# Mutating a minibinder against a Polaribacter plasmid stabilization protein

The target is a plasmid stabilization protein from Polaribacter, or possibly one domain of it.

Target sequence: MIIKWTDLAYDSFEDEIDFIINKWNKKEALKFSVLVQGFLILLEENPYLGKMSSYKGFRQFVLSTQTKIWYKIDEKMEIIYISFFWNNKKHPTNLIKYLK

Starting binder sequence: MTLRERLARAFRALGEPFLPRSAPPERLRRAGLRVIEAFSRKQGKSPEERREMAEQFDELVRRQPYFAYLYLGITVYAAEPQ

Predicted complex (target, then binder):
């Protein structure tokens, strides 16, 4: 399948990178970037790796102890839409904003 | 300041037009190598370290251009005072 990113996915991923740099360092941010890169390669061949969530159509996958990636599959078009990245240290009510 | 904003400042400082994340890979490569050279020197990296950074960036441009864009942003961020 082909992977496409939403604007929220770009913004939330860059927010995660900013968070990691500020809390730890550049090396940890690069490791996270490599982790995501590897996951997307795997996801292209295995679209259903993420668990179905209670929110219609959204799948989630645990990338690290802090971060989940949320995505949707358009099976007709064979497109995986990366929807957003979620940091589990954020208040859960903010997650609902992303699921609108 | 966001990673994107920091990268935009770096391009301006080097006299490069800002490149969006969707820029053609060859334009990203050319401008990005200038960013790497300038900011790795600012960090005191050895010639060998600078070459390794350029090689890592070049590999990303070929395989995953968005991640090459991110590599530049992280490089710029790391070169600025905390």
């Amino acid at each position: 399948m082909i992977i496409k990113w939403t604007d929220l996915a770009y913004d939330s991923f860059e927010d995660e990178i900013d968070f990691i740099i500020n809390k730890w360092n550049k090396k940890e941010a690069l490791k996270f970037s490599v982790l995501v890169q590897g996951f997307l390669i795997l996801l292209e061949e295995n679209p259903y790796l993420g668990k179905m969530s209670s929110y219609k159509g959204f799948r989630q996958f645990v990338l690290s102890t802090q971060t989940k990636i949320w995505y949707k599959i358009d099976e007709k078009m064979e497109i995986i839409y990366i929807s957003f990245f979620w940091n589990n240290k954020k208040h859960p009510t903010n997650l609902i904003k992303y699921l609108k | 300041m966001t990673l994107r904003e920091r990268l935009a400042r770096a391009f301006r400082a080097l006299g490069e037009p800002f490149l969006p994340r969707s820029a053609p890979p060859e334009r990203l490569r050319r401008a990005g190598l200038r960013v790497i050279e300038a900011f790795s020197r600012k960090q005191g990296k050895s010639p060998e370290e600078r070459r390794e950074m350029a090689e890592q960036f070049d590999e990303l441009v070929r395989r995953q251009p968005y991640f090459a864009y991110l590599y530049l942003g992280i490089t710029v961020y790391a070169a600025e005072p905390q």

Every structure here, and every gain, loss or lack of change in binding, is computed rather than measured.

## The rim of the interface

Round 1 introduces R21I/Y77T. Binder R21, in a loop, rests against target Y10, while Y77 in helix 4 lies on target I21 and hydrogen-bonds to N22. The predicted outcome is a loss of binding. The variant cannot be placed reliably on the target. Both replacements are shorter and may fall short of their partners, but their effects cannot be separated. The starting design remains the incumbent, the best so far and the base for the next round.

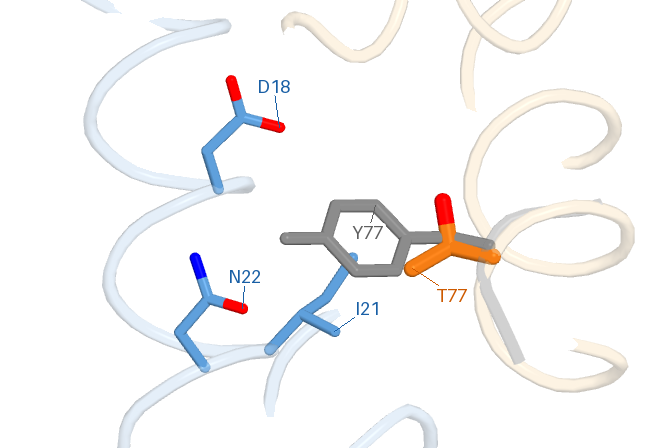
Y77T laid onto the earlier pose near target D18, I21 and N22, with the old side chain gray, the new one orange and target residues blue. Here and below, any dashes link polar atoms that lie close in one sampled model; a bond that most other predictions lack is treated as absent in the text.

Round 2 tests L3Q/R4E in helix 1. Binder L3 lies against target I17 and makes a backbone hydrogen bond to D18, while R4 only grazes target E14. The binder is now expected to bind less readily, and its position becomes uncertain. Glutamine is a poorer partner for isoleucine, and the added glutamate could repel the acidic target residues nearby. The pair is dropped.

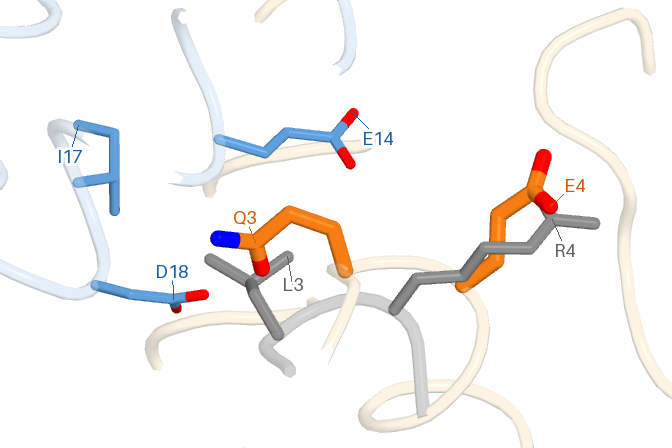
L3Q/R4E laid onto the earlier pose beside target E14, I17 and D18.

Round 3 combines L3E with Q64F, replacing the same leucine and a loop glutamine that touches target Q37. With these mutations, the complex is predicted to be less stable. No dependable binding mode emerges. A negative charge near target D18 is a plausible liability, though the bulky ring at binder position 64 may also contribute. The incumbent stays.

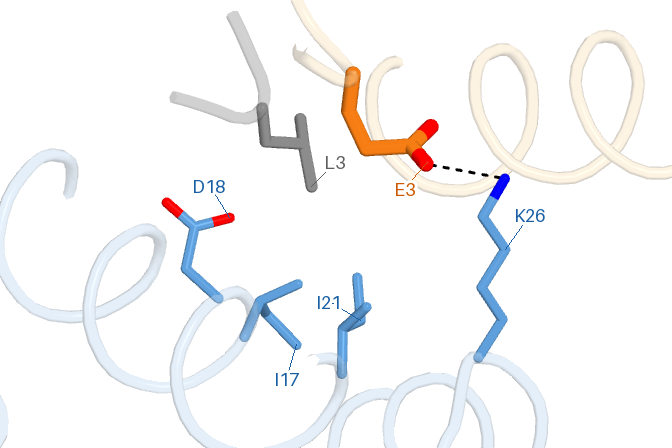
L3E with target I17, D18, I21 and K26.

## Helix 4 and the loops

Round 4 makes Y66F alone. This helix 4 tyrosine sits among target W5, Y10 and F13 and hydrogen-bonds to E14. Modeling suggests that the binder retains its affinity. Phenylalanine keeps the aromatic contacts but loses the hydrogen bond. Elsewhere, binder R21 gains a salt bridge to target D11, and binder L70 leaves target E14. The hydroxyl appears dispensable in this setting, but removing it brings no advantage, so the tyrosine stays.

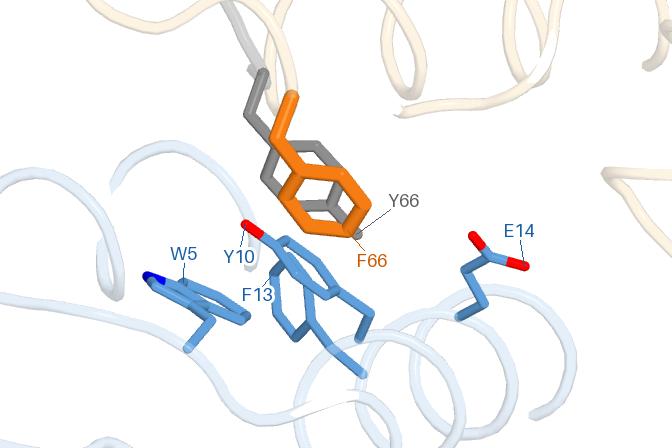
Y66F among target W5, Y10, F13 and E14.

Round 5 applies Y77P/A78K at the end of helix 4, where the tyrosine meets target I21 and N22 and the alanine touches target K26. The computed result is a loss of binding, with no trustworthy pose. Proline removes the ring and can distort a helix, while lysine brings a positive charge toward K26. Either could be responsible, and neither is kept.

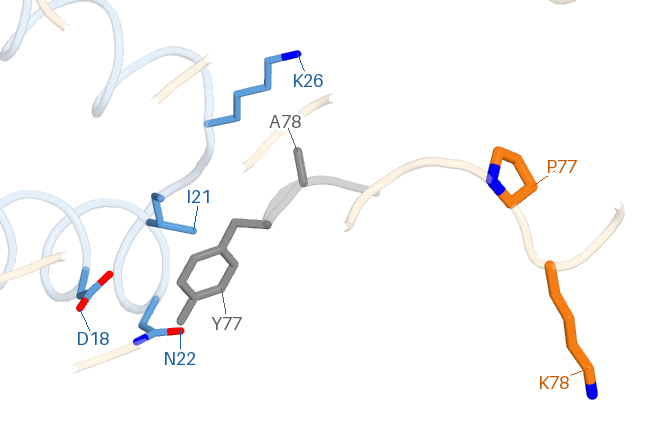
Y77P/A78K laid onto the earlier pose near target D18, I21, N22 and K26.

Round 6 tests R27E/A78V. Binder R27, in helix 2, has no lasting contact with the target, and A78 touches target K26. The binder is predicted to bind more readily. Valine reaches target L30 as well as K26, while binder E27 stays off the interface. Binder R21 picks up the salt bridge to target D11, and binder L70 loses touch with target E14. The added hydrophobic contact is a likely explanation, although an indirect effect of R27E cannot be excluded. The variant becomes the incumbent.

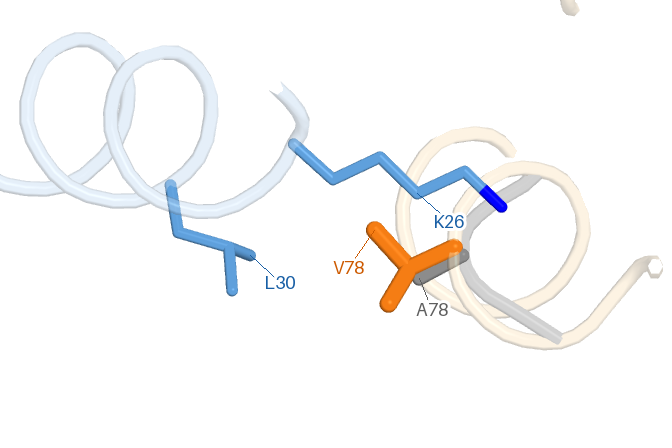
A78V beside target K26 and L30, with the old binder laid onto the new pose.

Round 7 pairs Y66F with F67I. In the incumbent, Y66 contacts target I3, K4, W5 and Y10, with a backbone hydrogen bond to Y10. Binder F67 nestles among target W5, F13, S33, V36, Q37 and L40. The modeled complex is far less stable, and its arrangement is unresolved. Since Y66F was neutral in the starting design, suspicion falls on the isoleucine, which may fill this broad site less well than a flat ring. Both mutations are discarded.

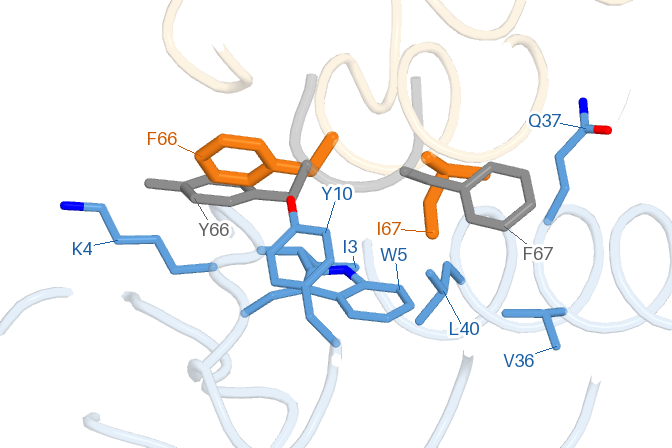
Y66F/F67I with target I3, K4, W5, Y10, V36, Q37 and L40.

Round 8 makes P17E in a binder loop that has no persistent target contact at this position. Modeling suggests that the binder gains affinity. The glutamate makes no steady contact either. Binder Y77, however, gains packing against target I17 and a hydrogen bond to D18, while binder R21 loses its bridge to target D11. The effect seems indirect, and the contacts do not establish its cause. P17E joins the incumbent.

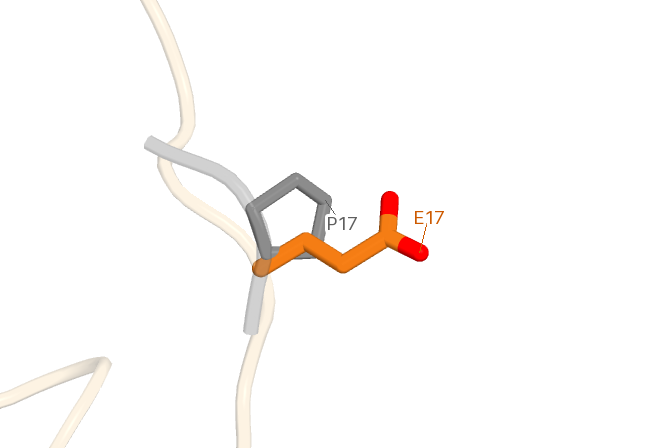
P17E, with no target residue close enough to be drawn.

## The surface from target E14 to L30

Round 9 introduces L3E/Y77L. Binder L3 now rests on target E14, and Y77 covers target I17 and I21 while hydrogen-bonding to D18. The predicted outcome is a large loss of binding. Binder E3 touches target E14 and I17, putting like charges close together. L77 keeps target I21 and gains packing and a backbone hydrogen bond with K26, but gives up I17 and D18. Binder V78 also slips off target L30. Repulsion and lost packing probably combine, and the incumbent stands.

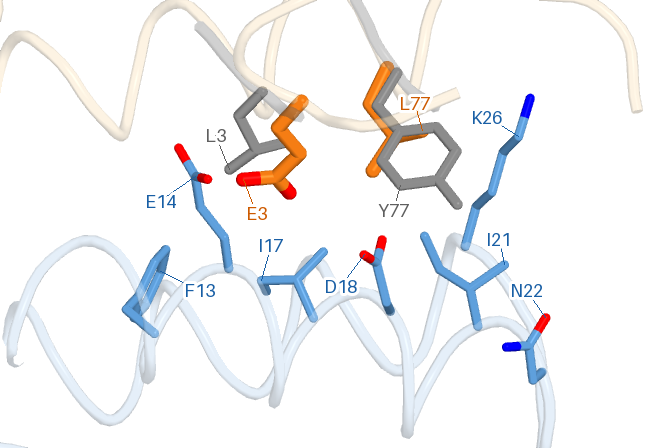
L3E/Y77L with target F13, E14, I17, D18, I21, N22 and K26.

Round 10 tests V78A/E80Q. Binder V78 contacts target K26 and L30, and both it and E80, in the tail after helix 4, make backbone hydrogen bonds to K26. The binder is expected to bind much less readily, and no clear pose is found. The return to alanine fits the idea that valine's reach matters, but glutamine also removes a negative charge near the target lysine. The pair is set aside.

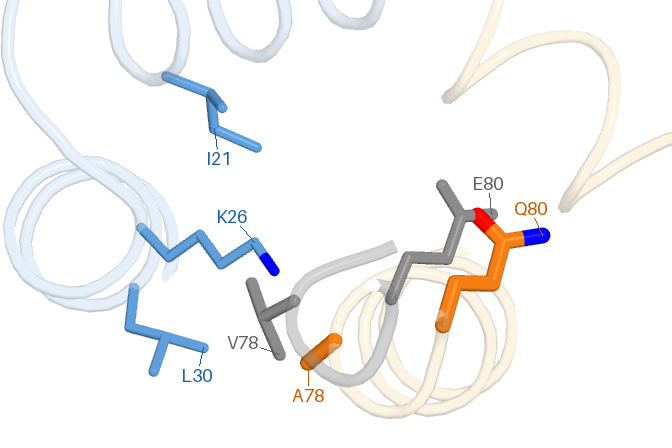
V78A/E80Q laid onto the earlier pose near target I21, K26 and L30.

Round 11 applies V78W/P81W, replacing the same valine and a tail proline that only brushes target K26. With both tryptophans, the complex is predicted to be much less stable. The model cannot settle on a placement. Such large rings may crowd a surface that accommodates valine, though neither is tested alone. The incumbent is unchanged.

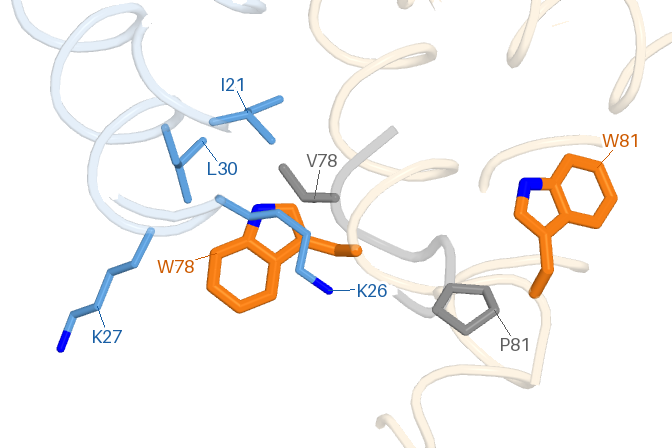
V78W/P81W beside target I21, K26, K27 and L30.

Round 12 makes L3K alone, at the helix 1 leucine lying against target E14. Modeling suggests a sharp fall in affinity, with the binding mode left in doubt. Lysine might seem a good match for target E14 and D18, yet it joins glutamine and glutamate among the replacements found in losing variants. The common factor is probably the loss of a compact hydrophobic side chain, whatever charge takes its place. Leucine stays.

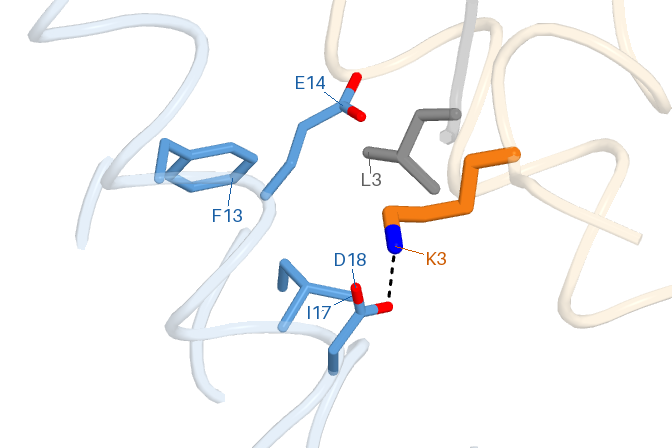
L3K near target F13, E14, I17 and D18.

## Helix 3 and target Q37

Round 13 tests L60Y, at a helix 3 leucine that leans on target Q37. The computed outcome is a large loss of binding. The variant has no convincing pose, so the cause is uncertain. A rigid tyrosine ring may not fit here, or may disturb the packing of the binder's own helices. The mutation is rejected.

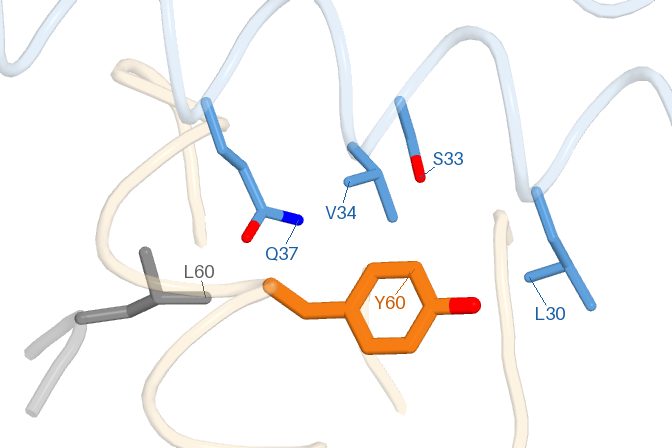
L60Y laid onto the earlier pose near target L30, S33, V34 and Q37.

Round 14 makes Q56R in the same helix, where the glutamine hydrogen-bonds to target Q37. The binder is predicted to bind about as before. Arginine preserves the hydrogen bond and adds no new partner, suggesting that either long polar side chain can serve. The incumbent keeps its glutamine.

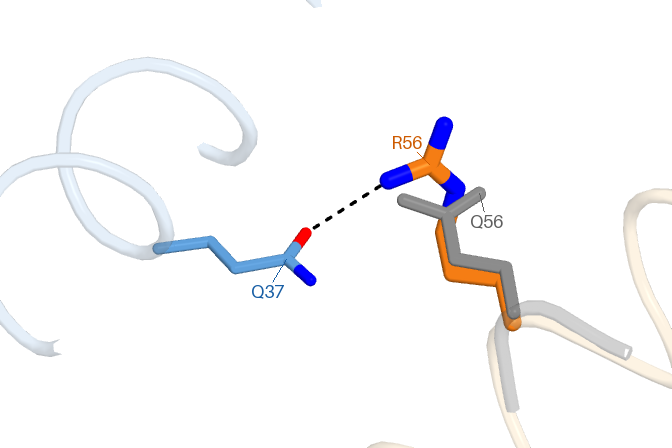
Q56R beside target Q37.

## Along helix 4 and its tail

Round 15 combines F67W with E80A. Binder F67 contacts target W5, F13, S33, V36 and Q37, and E80 bonds to target K26 through its backbone. The resulting complex is expected to be less stable. Tryptophan keeps the ring's contacts and adds target L40, and alanine keeps the backbone bond. However, binder L60 parts from target Q37, and binder I74 from target I17. The larger ring may wedge the surfaces apart, though the lost charge near K26 could also matter. Neither mutation is retained.

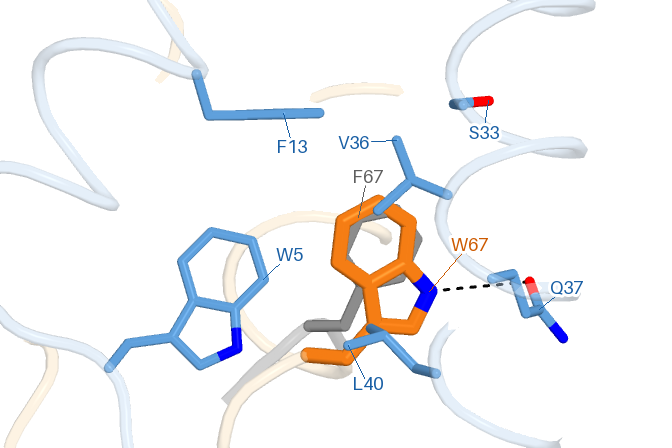
F67W among target W5, F13, S33, V36, Q37 and L40.

Round 16 introduces V78Q/Q82W. The valine sits against target K26 and L30, while the binder's terminal glutamine scarcely meets K26. Modeling suggests that the binder loses much of its affinity, and its placement is unreliable. A polar amide is probably a poor substitute for valine against L30, although the added tryptophan clouds the comparison. The incumbent holds.

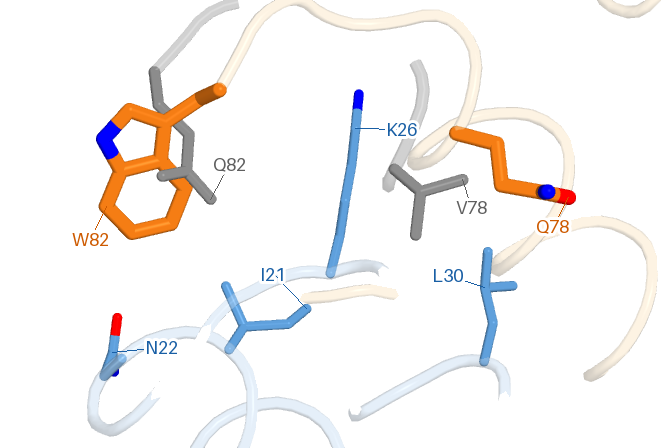
V78Q/Q82W near target I21, N22, K26 and L30.

Round 17 tests R21L/L70F. Binder R21 forms a salt bridge with target D7 and lies on Y10, and L70 in helix 4 fits against target W5, Y10 and F13. The predicted outcome is a large loss of binding, without a well-defined complex. Leucine, like the isoleucine of round 1, cannot pair with the target's acidic residues, and phenylalanine may overfill the aromatic site. Both are dropped.

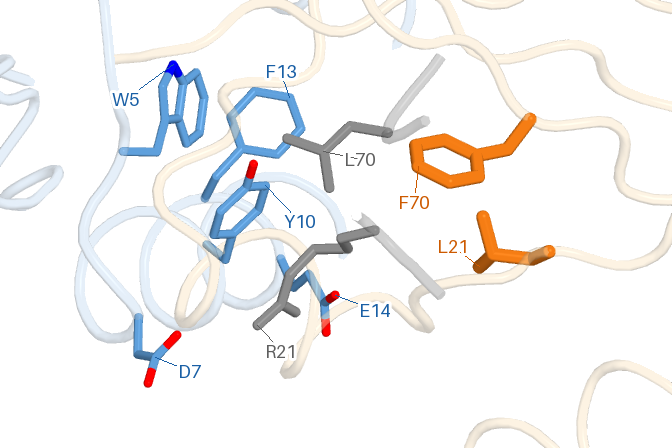
R21L/L70F laid onto the earlier pose near target W5, D7, Y10, F13 and E14.

Round 18 applies P24S/Y71Q. Neither binder P24, in a loop, nor Y71, in helix 4, holds a steady target contact in the incumbent. The binder is now predicted to bind far more readily. Q71 hydrogen-bonds to the side chain and backbone of target S33, and both bonds to and rests against Q37. Binder S24 stays clear of the target.

Elsewhere, binder L3 regains target I17 and D18, and binder R6 reaches target I21. Binder F67, L70 and Y77 lose contact with target S33, W5 and I17, respectively. An amide that both donates and accepts hydrogen bonds suits the polar S33 and Q37 patch and probably explains much of the gain, though P24S may contribute. This variant is the new incumbent.

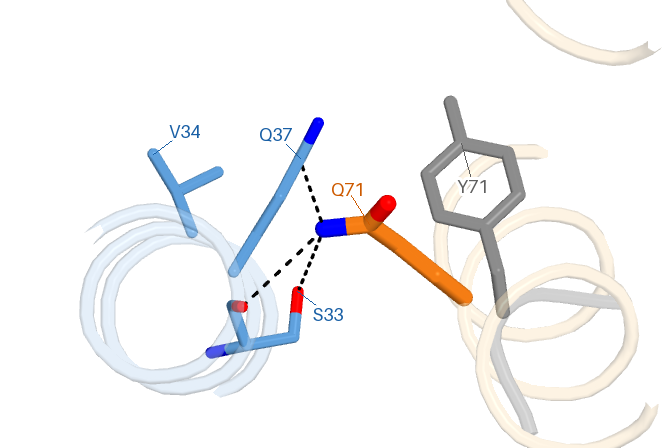
Y71Q beside target S33, V34 and Q37.

Round 19 makes F67Q alone, replacing the ring seated among target W5, F13, V36, Q37 and L40. With this mutation, the modeled complex is less stable. Glutamine keeps only W5. Binder Q71 gains packing on target S33 but loses its hydrogen bonds to that residue's backbone and to Q37, and binder Q64 loses its bond to target W5. Together with the isoleucine and tryptophan variants, this suggests that phenylalanine has the size and shape to fill the site while keeping its neighbors in place. F67 stays.

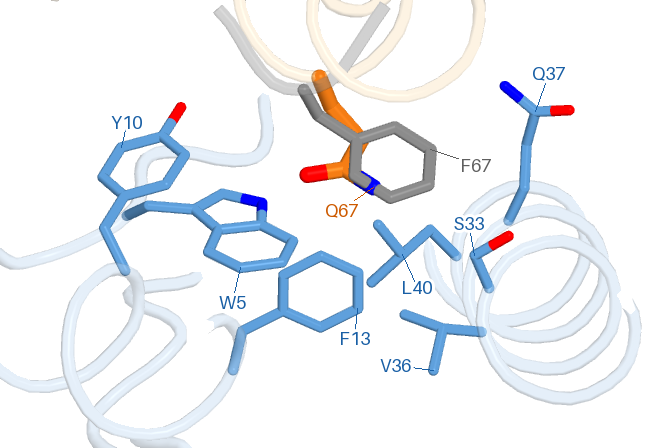
F67Q among target W5, Y10, F13, S33, V36, Q37 and L40.

## What the target favors

The best design is the incumbent from round 18, carrying P17E/P24S/R27E/Y71Q/A78V. It is predicted to bind far better than the starting design, with a confidently modeled interface.

Final binder sequence: MTLRERLARAFRALGEEFLPRSASPEELRRAGLRVIEAFSRKQGKSPEERREMAEQFDELVRRQPYFAYLQLGITVYVAEPQ

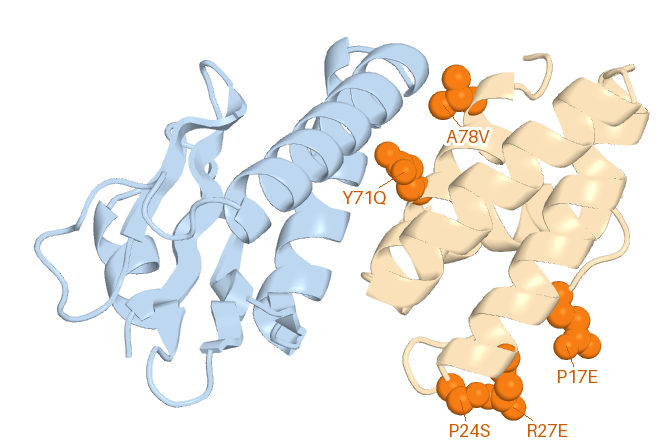
The whole final complex, with the target pale blue, the binder pale orange and side chains that differ from the start as orange spheres.

The predictions favor a closely fitted hydrophobic face on binder helix 4. F67 fills the site around target W5, F13, V36 and L40, L70 meets target Y10 and F13, and I74 spans target F13, I17 and L30. Binder position 66 can offer tyrosine or phenylalanine to target Y10. At the helix's end, the favored design has Y77 against target K26 and a compact valine at 78 reaching K26, K27 and L30.

Around this face, the predictions favor polar groups with specific partners: binder Q71 for target S33 and Q37, and binder R21 for target D7, D11 and E14. Leucine is preferred at binder position 3, beside target I17, and at 60, beside target Q37. Binder position 56 accepts glutamine or arginine. Changes away from the interface can also help, as P17E does, for reasons the contacts leave open.

The predictions argue against charge at binder position 3, a polar side chain at 67 and tyrosine at 60. More tentatively, since these come from paired mutations, they discourage larger rings at 67, 70 and 78, shrinking 78 or making it polar, and removing R21, Y77 or the charge of E80.